# Reading an antibody interface with ribonuclease P protein component 1

The starting design is an antibody Fv whose heavy chain (HC) and light chain (LC) both rest against the target, ribonuclease P protein component 1 from Nitrososphaerota. Every structure and binding outcome here is computed, not measured.

Target sequence: MTSPENVLVHEIIGLDAKIVESTDPTLEGVSGSIVFETKNMISIRSDLDSSVKQIAKRAAKKIEIKTHFGVCFISGSSLIGRPEDRISRLNN

Starting design: VH: QVQLVQSGAEVKKPGASVKVSCKASGYTFTDLVIHWVRQAPGQGLEWIGEFIIRFNSANYNEKFKSKATMTVDTSTNTAYMELSSLRSEDTAVYYCASPPFEDDILGPAYWGQGTLVTVSS VL: DIQMTQSPSSLSASVGDRVTITCSASSSIAMVYWYQQKPGKAPKLLIYDDGDLASGVPSRFSGSGSGTDYTFTISSLQPEDIATYYCQQSNNNSHTFGQGTKVEIK

Modelled complex:
Amino acid sequence: MTSPENVLVHEIIGLDAKIVESTDPTLEGVSGSIVFETKNMISIRSDLDSSVKQIAKRAAKKIEIKTHFGVCFISGSSLIGRPEDRISRLNN
Amino acid sequence: QVQLVQSGAEVKKPGASVKVSCKASGYTFTDLVIHWVRQAPGQGLEWIGEFIIRFNSANYNEKFKSKATMTVDTSTNTAYMELSSLRSEDTAVYYCASPPFEDDILGPAYWGQGTLVTVSS
Amino acid sequence: DIQMTQSPSSLSASVGDRVTITCSASSSIAMVYWYQQKPGKAPKLLIYDDGDLASGVPSRFSGSGSGTDYTFTISSLQPEDIATYYCQQSNNNSHTFGQGTKVEIK
């Protein structure tokens, strides 16, 4: 089960997310379910118009993610890579 | 490894429409994102939009939202872009392009050969 | 939309010269791409992400920068490098190209 404590090492597809801060102002406020993830990107199906937004993880400065056991805020940079690859980077 | 082959040059009159095709091979078609980019004679590159095949979803440059319609046919692994209400300033080479899947590159890396669309009054 | 401004619009240099092209974004961007386009040909990706070279691209090409200011460099210009070069950003379903820099040999 994904929680605020382990989100960086788990699959995030299916979780609700909101882009709180971004280098691209048009991303701010984008919210919906995460439908796909690659090394450098997440894809969110927007709640507002059902379009799929492909979002570079590095462009998302602050992401609100609703996990099964609570809400957390993370940077897109901390999500770079697949969950298994993120384990090796979690010394911070 | 992705190869993109486009339809041939077109000559159209103002007010007509045109549909450019882009046949993809060398990779799983439904995993591709197909970009469309135009280049007017002597001018730079201008992004028209992208089609995310997995989700049957398009994102358009706002400038082209009422001009261009992007579609795909997964049975023939072909992407299409239709331009409506053509004007002389729509004369350009139109490219389809795709990012490479394996490198997680967001920008287009594999490009079609381009399709010249000439709109003459 | 994020605007990308390239400088210079054209340049002429000798074989072996160091060539520098700059690209400025109207707001901070995460990813910058650099393309080479020869006359009558489709663009070719040279550099992606944080200055990573695309497959088969010679090491004389490099890219650097952060935030709004990015630099593309050819360390030793070769005759086959005659082309127009474009920067591009790819934030959030918005893919904006710079206006291009034409590079010629004296």
């Amino acid at each position: 089960m994904t929680s605020p404590e382990n989100v960086l090492v788990h699959e995030i597809i299916g979780l609700d997310a909101k882009i709180v801060e971004s280098t691209d102002p048009t991303l701010e406020g984008v919210s919906g379910s995460i439908v796909f993830e690659t090394k450098n990107m997440i894809s969110i199906r927007s709640d507002l118009d059902s379009s799929v937004k492909q979002i570079a993880k590095r462009a998302a400065k602050k992401i609100e993610i609703k996990t099964h056991f609570g809400v957390c805020f993370i940077s897109g940079s901390s999500l770079i890579g697949r969950p298994e690859d993120r384990i090796s980077r979690l010394n911070n | 490894q992705v190869q993109l082959v486009q339809s041939g040059a077109e000559v159209k009159k103002p007010g007509a429409s045109v549909k450019v095709s882009c046949k993809a091979s060398g990779y799983t078609f439904t995993d591709l994102v197909i970009h469309w980019v135009r280049q007017a004679p002597g001018q730079g590159l201008e992004w028209i939009g992208e089609f995310i095949i997995r989700f049957n979803s398009a994102n358009y440059n706002e400038k082209f939202k009422s001009k261009a319609t992007m579609t795909v046919d997964t049975s023939t692994n072909t992407a299409y872009m239709e331009l409506s209400s053509l004007r002389s300033e729509d004369t350009a080479v139109y490219y389809c392009a795709s990012p490479p899947f394996e490198d997680d590159i967001l920008g287009p890396a594999y490009w079609g050969q381009g399709t010249l669309v000439t709109v003459s009054s | 939309d994020i605007q990308m401004t390239q400088s210079p619009s054209s340049l002429s240099a000798s074989v072996g010269d160091r060539v520098t092209i700059t690209c400025s974004a109207s707001s901070s961007i995460a990813m910058v791409y650099w393309y080479q386009q020869k006359p009558g040909k489709a663009p070719k990706l040279l550099i992606y992400d944080d200055g990573d070279l695309a497959s088969g691209v010679p090491s004389r090409f490099s890219g650097s920068g952060s935030g709004t200011d990015y630099t593309f460099t050819i360390s030793s210009l070769q005759p086959e490098d005659i082309a127009t070069y474009y920067c591009q950003q790819s934030n959030n379903n918005s893919h904006t190209f710079g206006q291009g820099t034409k590079v010629e040999i004296k």

Numbering is sequential along each chain, and residues marked HC or LC belong to the binder.

In CDR-H2, HC Ile52, Phe55 and Ser57 gather around target Val52, whose backbone forms a hydrogen bond with HC Asn59. CDR-H3 reaches target Asn40 and Met41. LC Asp50 makes a salt bridge with target Arg58, while CDR-L3 meets target Thr23, Asp24, Leu27, Lys53 and Gln54. Each mutant is built from and compared with the parent sequence, meaning the best design so far.

## HC p.Ile52Arg

Problem: True or false: relative to the parent sequence, HC p.Ile52Arg is predicted to favor binding.

Solution: False; it is predicted to disfavor binding and is dropped. The CDR-H2 isoleucine lies against target Val52 and Gln54. Arginine adds a hydrogen bond to the glutamine but leaves the valine, suggesting that the new bond does not repay the lost hydrophobic contact.

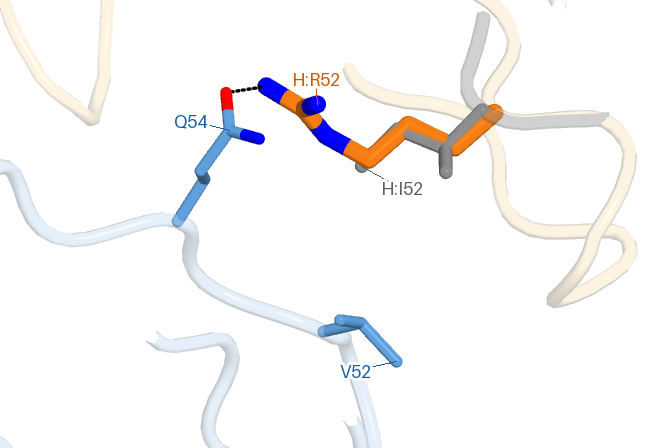
HC p.Ile52Arg beside target Val52 and Gln54, with the old side chain gray, the new one orange and target residues blue. Dashes in these pictures mark polar contacts in a single prediction; some don't hold up in repeat predictions, and the text doesn't count them.

## LC p.Ala30Pro

Problem: What is your best estimate: does LC p.Ala30Pro strengthen, weaken or preserve binding?

Solution: It preserves binding, by this prediction. Both side chains at this CDR-L1 position touch target Arg58 and Ala59, so the rigid ring finds no new partner. Alanine stays.

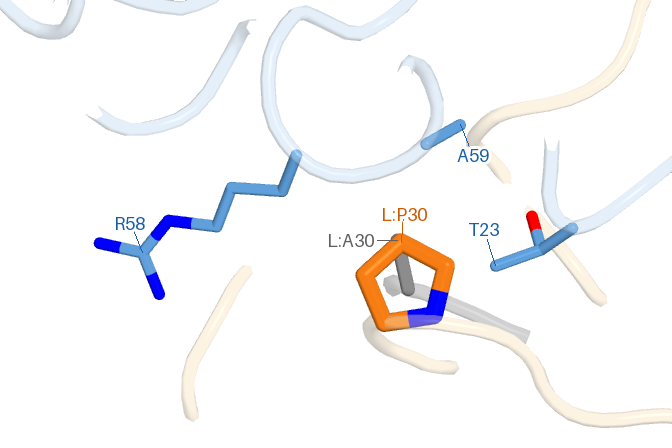
LC p.Ala30Pro with target Thr23, Arg58 and Ala59.

## HC p.Leu106Met and LC p.Asn91Asp

Problem: Is the mutant with HC p.Leu106Met and LC p.Asn91Asp expected to bind worse?

Solution: No, about equally in the model, and neither substitution is kept. In CDR-H3, the flexible methionine retains leucine's contact with target Met41 and also reaches Ala56. In CDR-L3, aspartate gives up a hydrogen bond to target Thr23 and contact with Asp24, touching Ala59 instead, while LC Asn92 gains a hydrogen bond to target Asp24. Gains and losses may cancel.

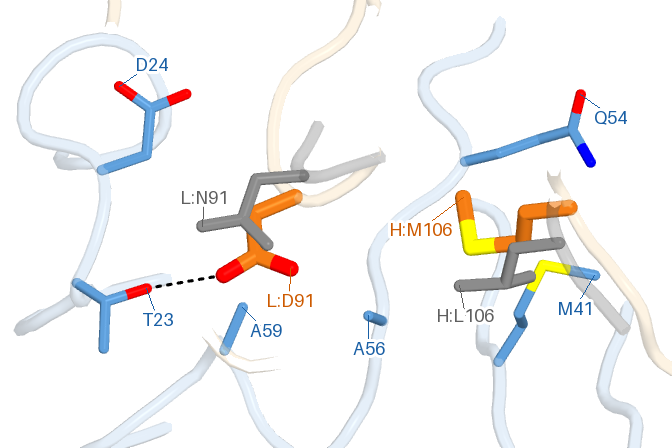
LC p.Asn91Asp and HC p.Leu106Met with target Thr23, Asp24, Met41, Ala56 and Ala59.

## HC p.Asn59Ile and LC p.Asn91Phe

Problem: Suppose HC p.Asn59Ile and LC p.Asn91Phe are present. Do you predict a poorer binder?

Solution: Yes, a poorer one is predicted, so both are dropped. The HC isoleucine loses the hydrogen bond to the target Val52 backbone and only grazes that residue. The LC phenylalanine rests on target Asp24 and Ala59 but loses the bond to Thr23. Neither hydrophobic side chain can replace an amide's hydrogen bonding, and either loss could be responsible.

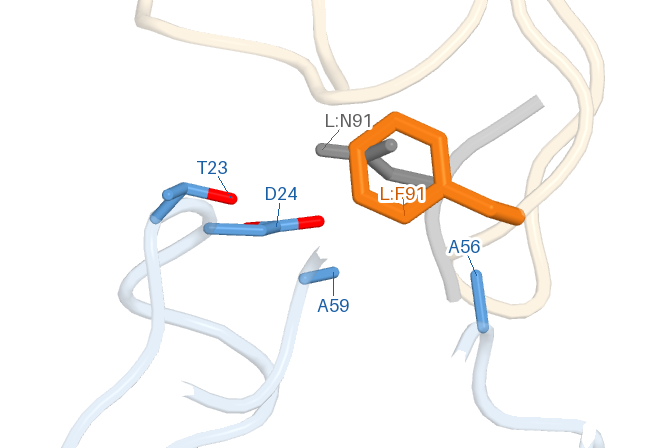
LC p.Asn91Phe with target Thr23, Asp24, Ala56 and Ala59.

## LC p.Ala30Arg

Problem: True or false: relative to the parent sequence, LC p.Ala30Arg is predicted to favor binding.

Solution: False; predicted binding is essentially unaffected, and alanine stays. Arginine keeps the contacts with target Arg58 and Ala59 but brings two positive charges together, and the LC Asp50 salt bridge disappears. HC Asp103 may compensate through new hydrogen bonds to target Thr38 and the backbones of Lys39 and Asn40.

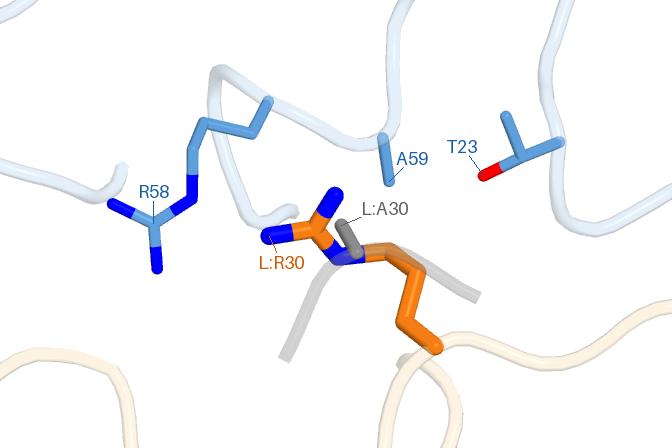
LC p.Ala30Arg with target Thr23, Arg58 and Ala59.

## HC p.Phe55Trp and LC p.Asn92Glu

Problem: By your best estimate, do HC p.Phe55Trp and LC p.Asn92Glu strengthen, weaken or preserve binding?

Solution: They weaken it greatly, by this prediction, and are discarded. In the parent sequence, HC Phe55 covers target Val35, Phe36 and Val52, and LC Asn92 touches target Leu27. The mutant cannot be placed reliably, so its contacts offer no explanation. A bulkier ring on the hydrophobic patch and a charge beside leucine are both plausible, unproven causes.

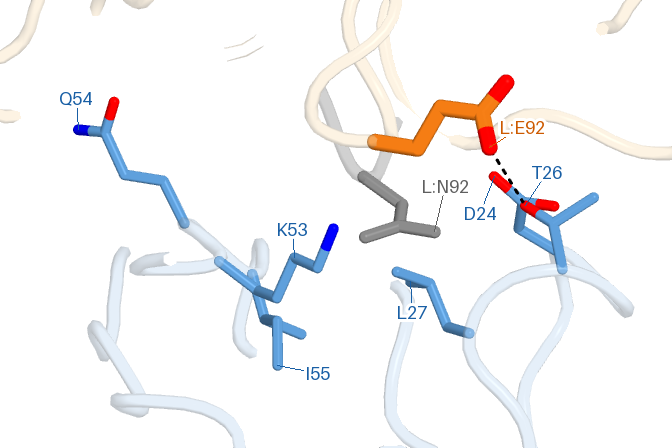
LC p.Asn92Glu with target Asp24, Thr26, Leu27 and Ile55.

## HC p.Ile52Leu

Problem: Is the HC p.Ile52Leu mutant expected to bind worse?

Solution: No, about equally in the model, so isoleucine stays. Leucine keeps the contacts with target Val52 and Gln54, although LC Ala30 slips off target Ala59. Set beside the arginine result, this suggests that hydrophobic character matters more here than exact branching.

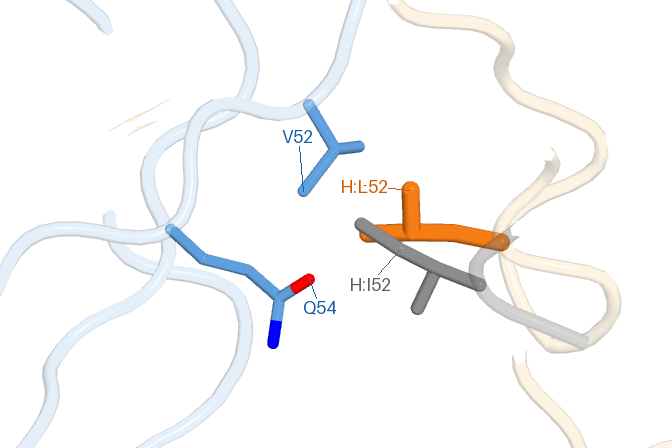
HC p.Ile52Leu with target Val52 and Gln54.

## HC p.Asp104Asn and HC p.Leu106Gly

Problem: Suppose HC p.Asp104Asn and HC p.Leu106Gly are present. Do you predict a poorer binder?

Solution: No, it is predicted to be about as good as before, and neither is kept. Aspartate's hydrogen bond to the target Asn40 backbone goes, and asparagine merely brushes target Met41 and Gln54. Glycine gives up leucine's contact with target Met41, and the LC Asp50 salt bridge also breaks. The contacts do not explain why these losses are tolerated.

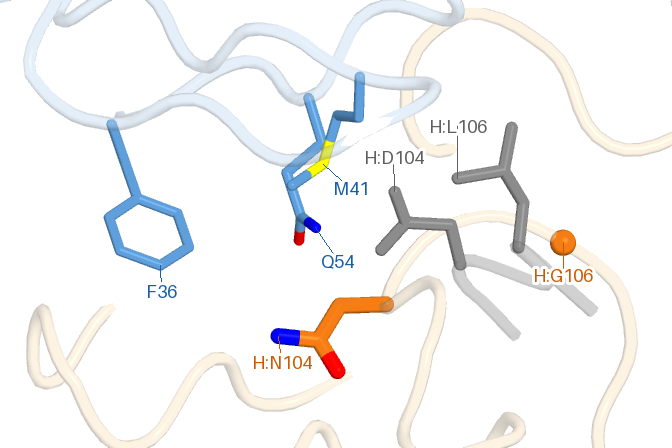
HC p.Asp104Asn and HC p.Leu106Gly with target Phe36, Met41 and Gln54, the old binder overlaid on the new pose.

## LC p.Ile29Thr

Problem: True or false: relative to the parent sequence, LC p.Ile29Thr is predicted to favor binding.

Solution: False; predicted binding is about the same, and isoleucine stays. This CDR-L1 residue only skims target Thr23, and the smaller, polar threonine makes no lasting contact. There is probably little to lose.

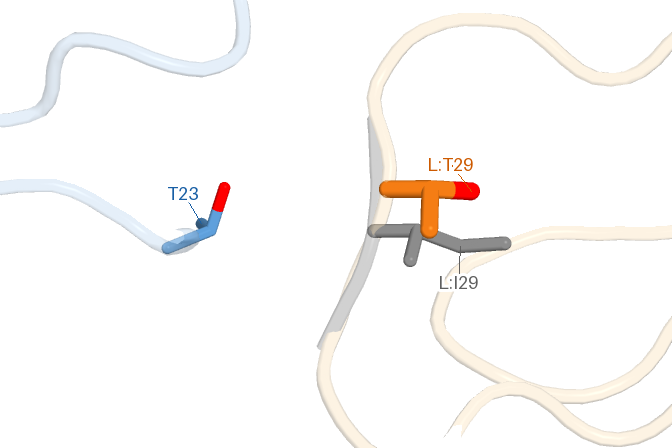
LC p.Ile29Thr with target Thr23.

## LC p.Asn92Ser

Problem: What is your best estimate: does LC p.Asn92Ser strengthen, weaken or preserve binding?

Solution: It strengthens binding, by this prediction, and joins the parent sequence. Serine keeps asparagine's contact with target Leu27, while neighboring LC Asn91 gains one with target Ala59. The smaller side chain may let CDR-L3 settle more snugly.

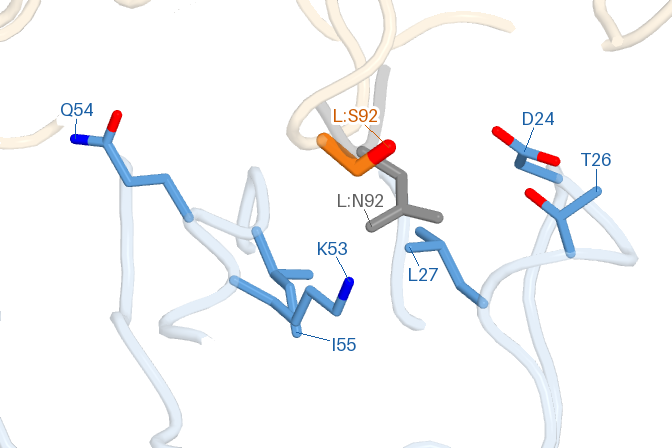
LC p.Asn92Ser with target Asp24, Thr26, Leu27 and Ile55.

## HC p.Ile105Asn and LC p.Ser94Leu

Problem: Is the mutant with HC p.Ile105Asn and LC p.Ser94Leu expected to bind worse?

Solution: Yes, worse in the model, and both are dropped. Asparagine loses isoleucine's faint contact with target Met41, and LC position 94 has no stable target partner in either form. The cost may be indirect: HC Asn59 loses a hydrogen bond to target Lys53, and HC Asp104 loses one to target Asn40 while gaining contact with Thr38.

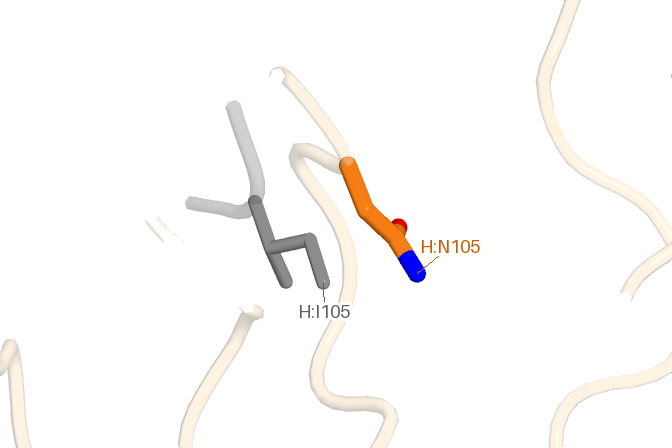
HC p.Ile105Asn, with no target residue near enough to draw.

## HC p.Pro99Lys and LC p.Asn93Ser

Problem: Suppose HC p.Pro99Lys and LC p.Asn93Ser are present. Do you predict a poorer binder?

Solution: No, a far better one is predicted, and both join the parent sequence. In CDR-H3, proline has no lasting target contact, whereas the long lysine donates a hydrogen bond to target Gln54. In CDR-L3, serine keeps asparagine's contact with target Lys53 and hydrogen-bonds to the backbone of Gln54, partly through its own backbone.

Elsewhere, the LC Ala30 backbone bonds to target Arg58, and LC Asn91 to target Asp24, while HC Ile52 leaves target Gln54 and HC Asp104 leaves target Lys39. Holding one strand residue from both chains plausibly explains the gain, but neither substitution can take the credit alone.

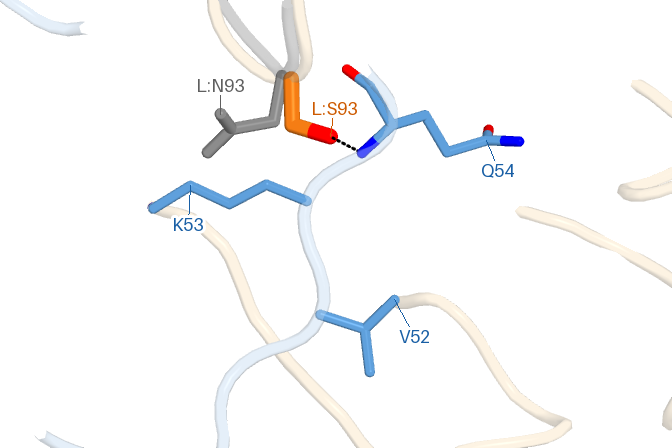
LC p.Asn93Ser with target Val52, Lys53 and Gln54.

## HC p.Phe101Leu and HC p.Glu102Asp

Problem: True or false: relative to the parent sequence, HC p.Phe101Leu with HC p.Glu102Asp is predicted to favor binding.

Solution: False; the pair is predicted to disfavor binding and is dropped. Leucine still touches target Phe36 but loses phenylalanine's contact and backbone hydrogen bond with target Gln54. Aspartate, shorter than glutamate, leaves target Phe36 and only grazes Thr38.

HC Lys99 and Leu106 also lose their interactions with target Gln54, and HC Asp104 its bond to target Asn40. Shrinking these side chains appears to loosen CDR-H3, despite regained contacts from HC Ile52 and Phe55.

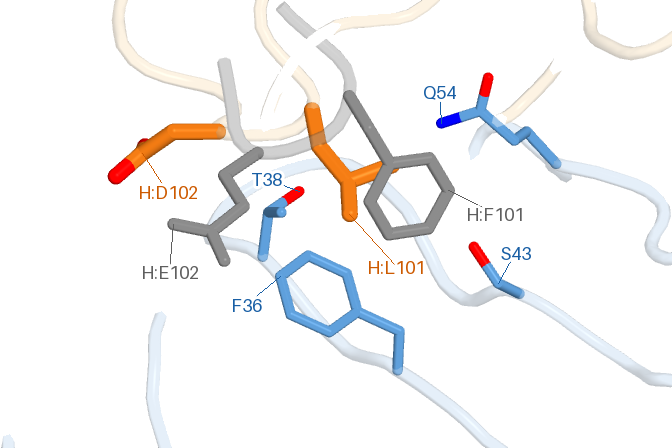
HC p.Phe101Leu and HC p.Glu102Asp with target Phe36, Thr38, Ser43 and Gln54.

## HC p.Ser57Trp

Problem: By your best estimate, does HC p.Ser57Trp strengthen, weaken or preserve binding?

Solution: It weakens binding greatly, by this prediction, so serine stays. Serine sits against target Val52 and hydrogen-bonds to its backbone, whereas tryptophan lies on target Ser51. HC Ile52 leaves target Val52, and HC Asn59 and Lys99 lose their bonds to target Lys53 and Gln54, respectively. The large ring probably pries the interface apart, outweighing new contacts of HC Arg54 with target Phe36 and LC Asn91 with target Thr26.

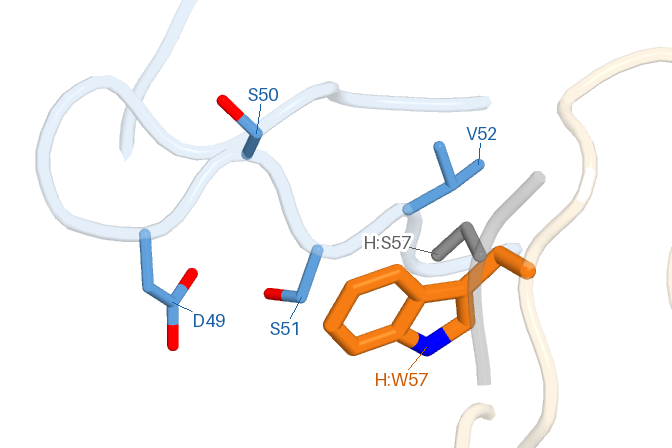
HC p.Ser57Trp with target Asp49, Ser50, Ser51 and Val52.

## HC p.Ile105Asn and LC p.Asp52Asn

Problem: Is the mutant with HC p.Ile105Asn and LC p.Asp52Asn expected to bind worse?

Solution: Yes, worse in the model, and neither is kept. The HC asparagine trades a glancing contact with target Met41 for a hydrogen bond to Asn40. LC position 52, in CDR-L2, has no lasting target contact before or after. Losses elsewhere may dominate: the HC Lys99 bond to target Gln54, the LC Ala30 contact with target Arg58, and the backbone pairing of LC Asn91 with target Ala56.

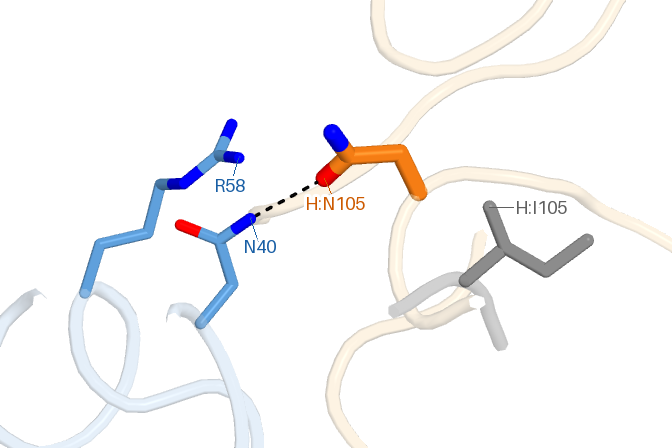
HC p.Ile105Asn with target Asn40 and Arg58.

## What this target wants

The best design carries HC p.Pro99Lys, LC p.Asn92Ser and LC p.Asn93Ser, and is predicted to bind far better than the starting design.

Final design: VH: QVQLVQSGAEVKKPGASVKVSCKASGYTFTDLVIHWVRQAPGQGLEWIGEFIIRFNSANYNEKFKSKATMTVDTSTNTAYMELSSLRSEDTAVYYCASKPFEDDILGPAYWGQGTLVTVSS VL: DIQMTQSPSSLSASVGDRVTITCSASSSIAMVYWYQQKPGKAPKLLIYDDGDLASGVPSRFSGSGSGTDYTFTISSLQPEDIATYYCQQSNSSSHTFGQGTKVEIK

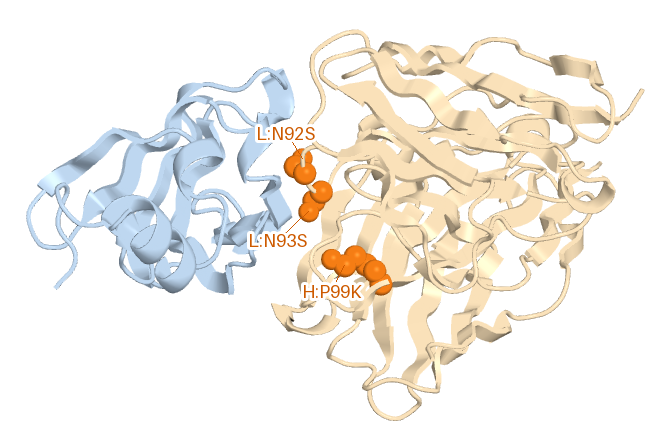
The final complex, with the target pale blue, the binder pale orange and side chains that differ from the start as orange spheres.

The predictions favor a binder that grips the target strand from Val52 to Ala56. Around target Val52, they favor an aliphatic side chain at HC 52, the phenylalanine at HC 55, a small hydrogen-bonding residue at HC 57 and an amide at HC 59. Around target Gln54, they favor HC Lys99 together with LC Ser93, supported by the ring of HC Phe101. Nearby, a small serine at LC 92 suits target Leu27 and Ile55, and polar LC Asn91 bonds to target Asp24 and Ala56.

LC 29, LC 30, HC 104 and HC 106 tolerate the substitutions tried, without predicted gain. The predictions argue against arginine at HC 52 and bulk at HC 57. With less certainty, because these changes come in pairs, they also discourage hydrophobic residues at HC 59 and LC 91, tryptophan at HC 55 with glutamate at LC 92, smaller side chains at HC 101 and 102, and asparagine at HC 105.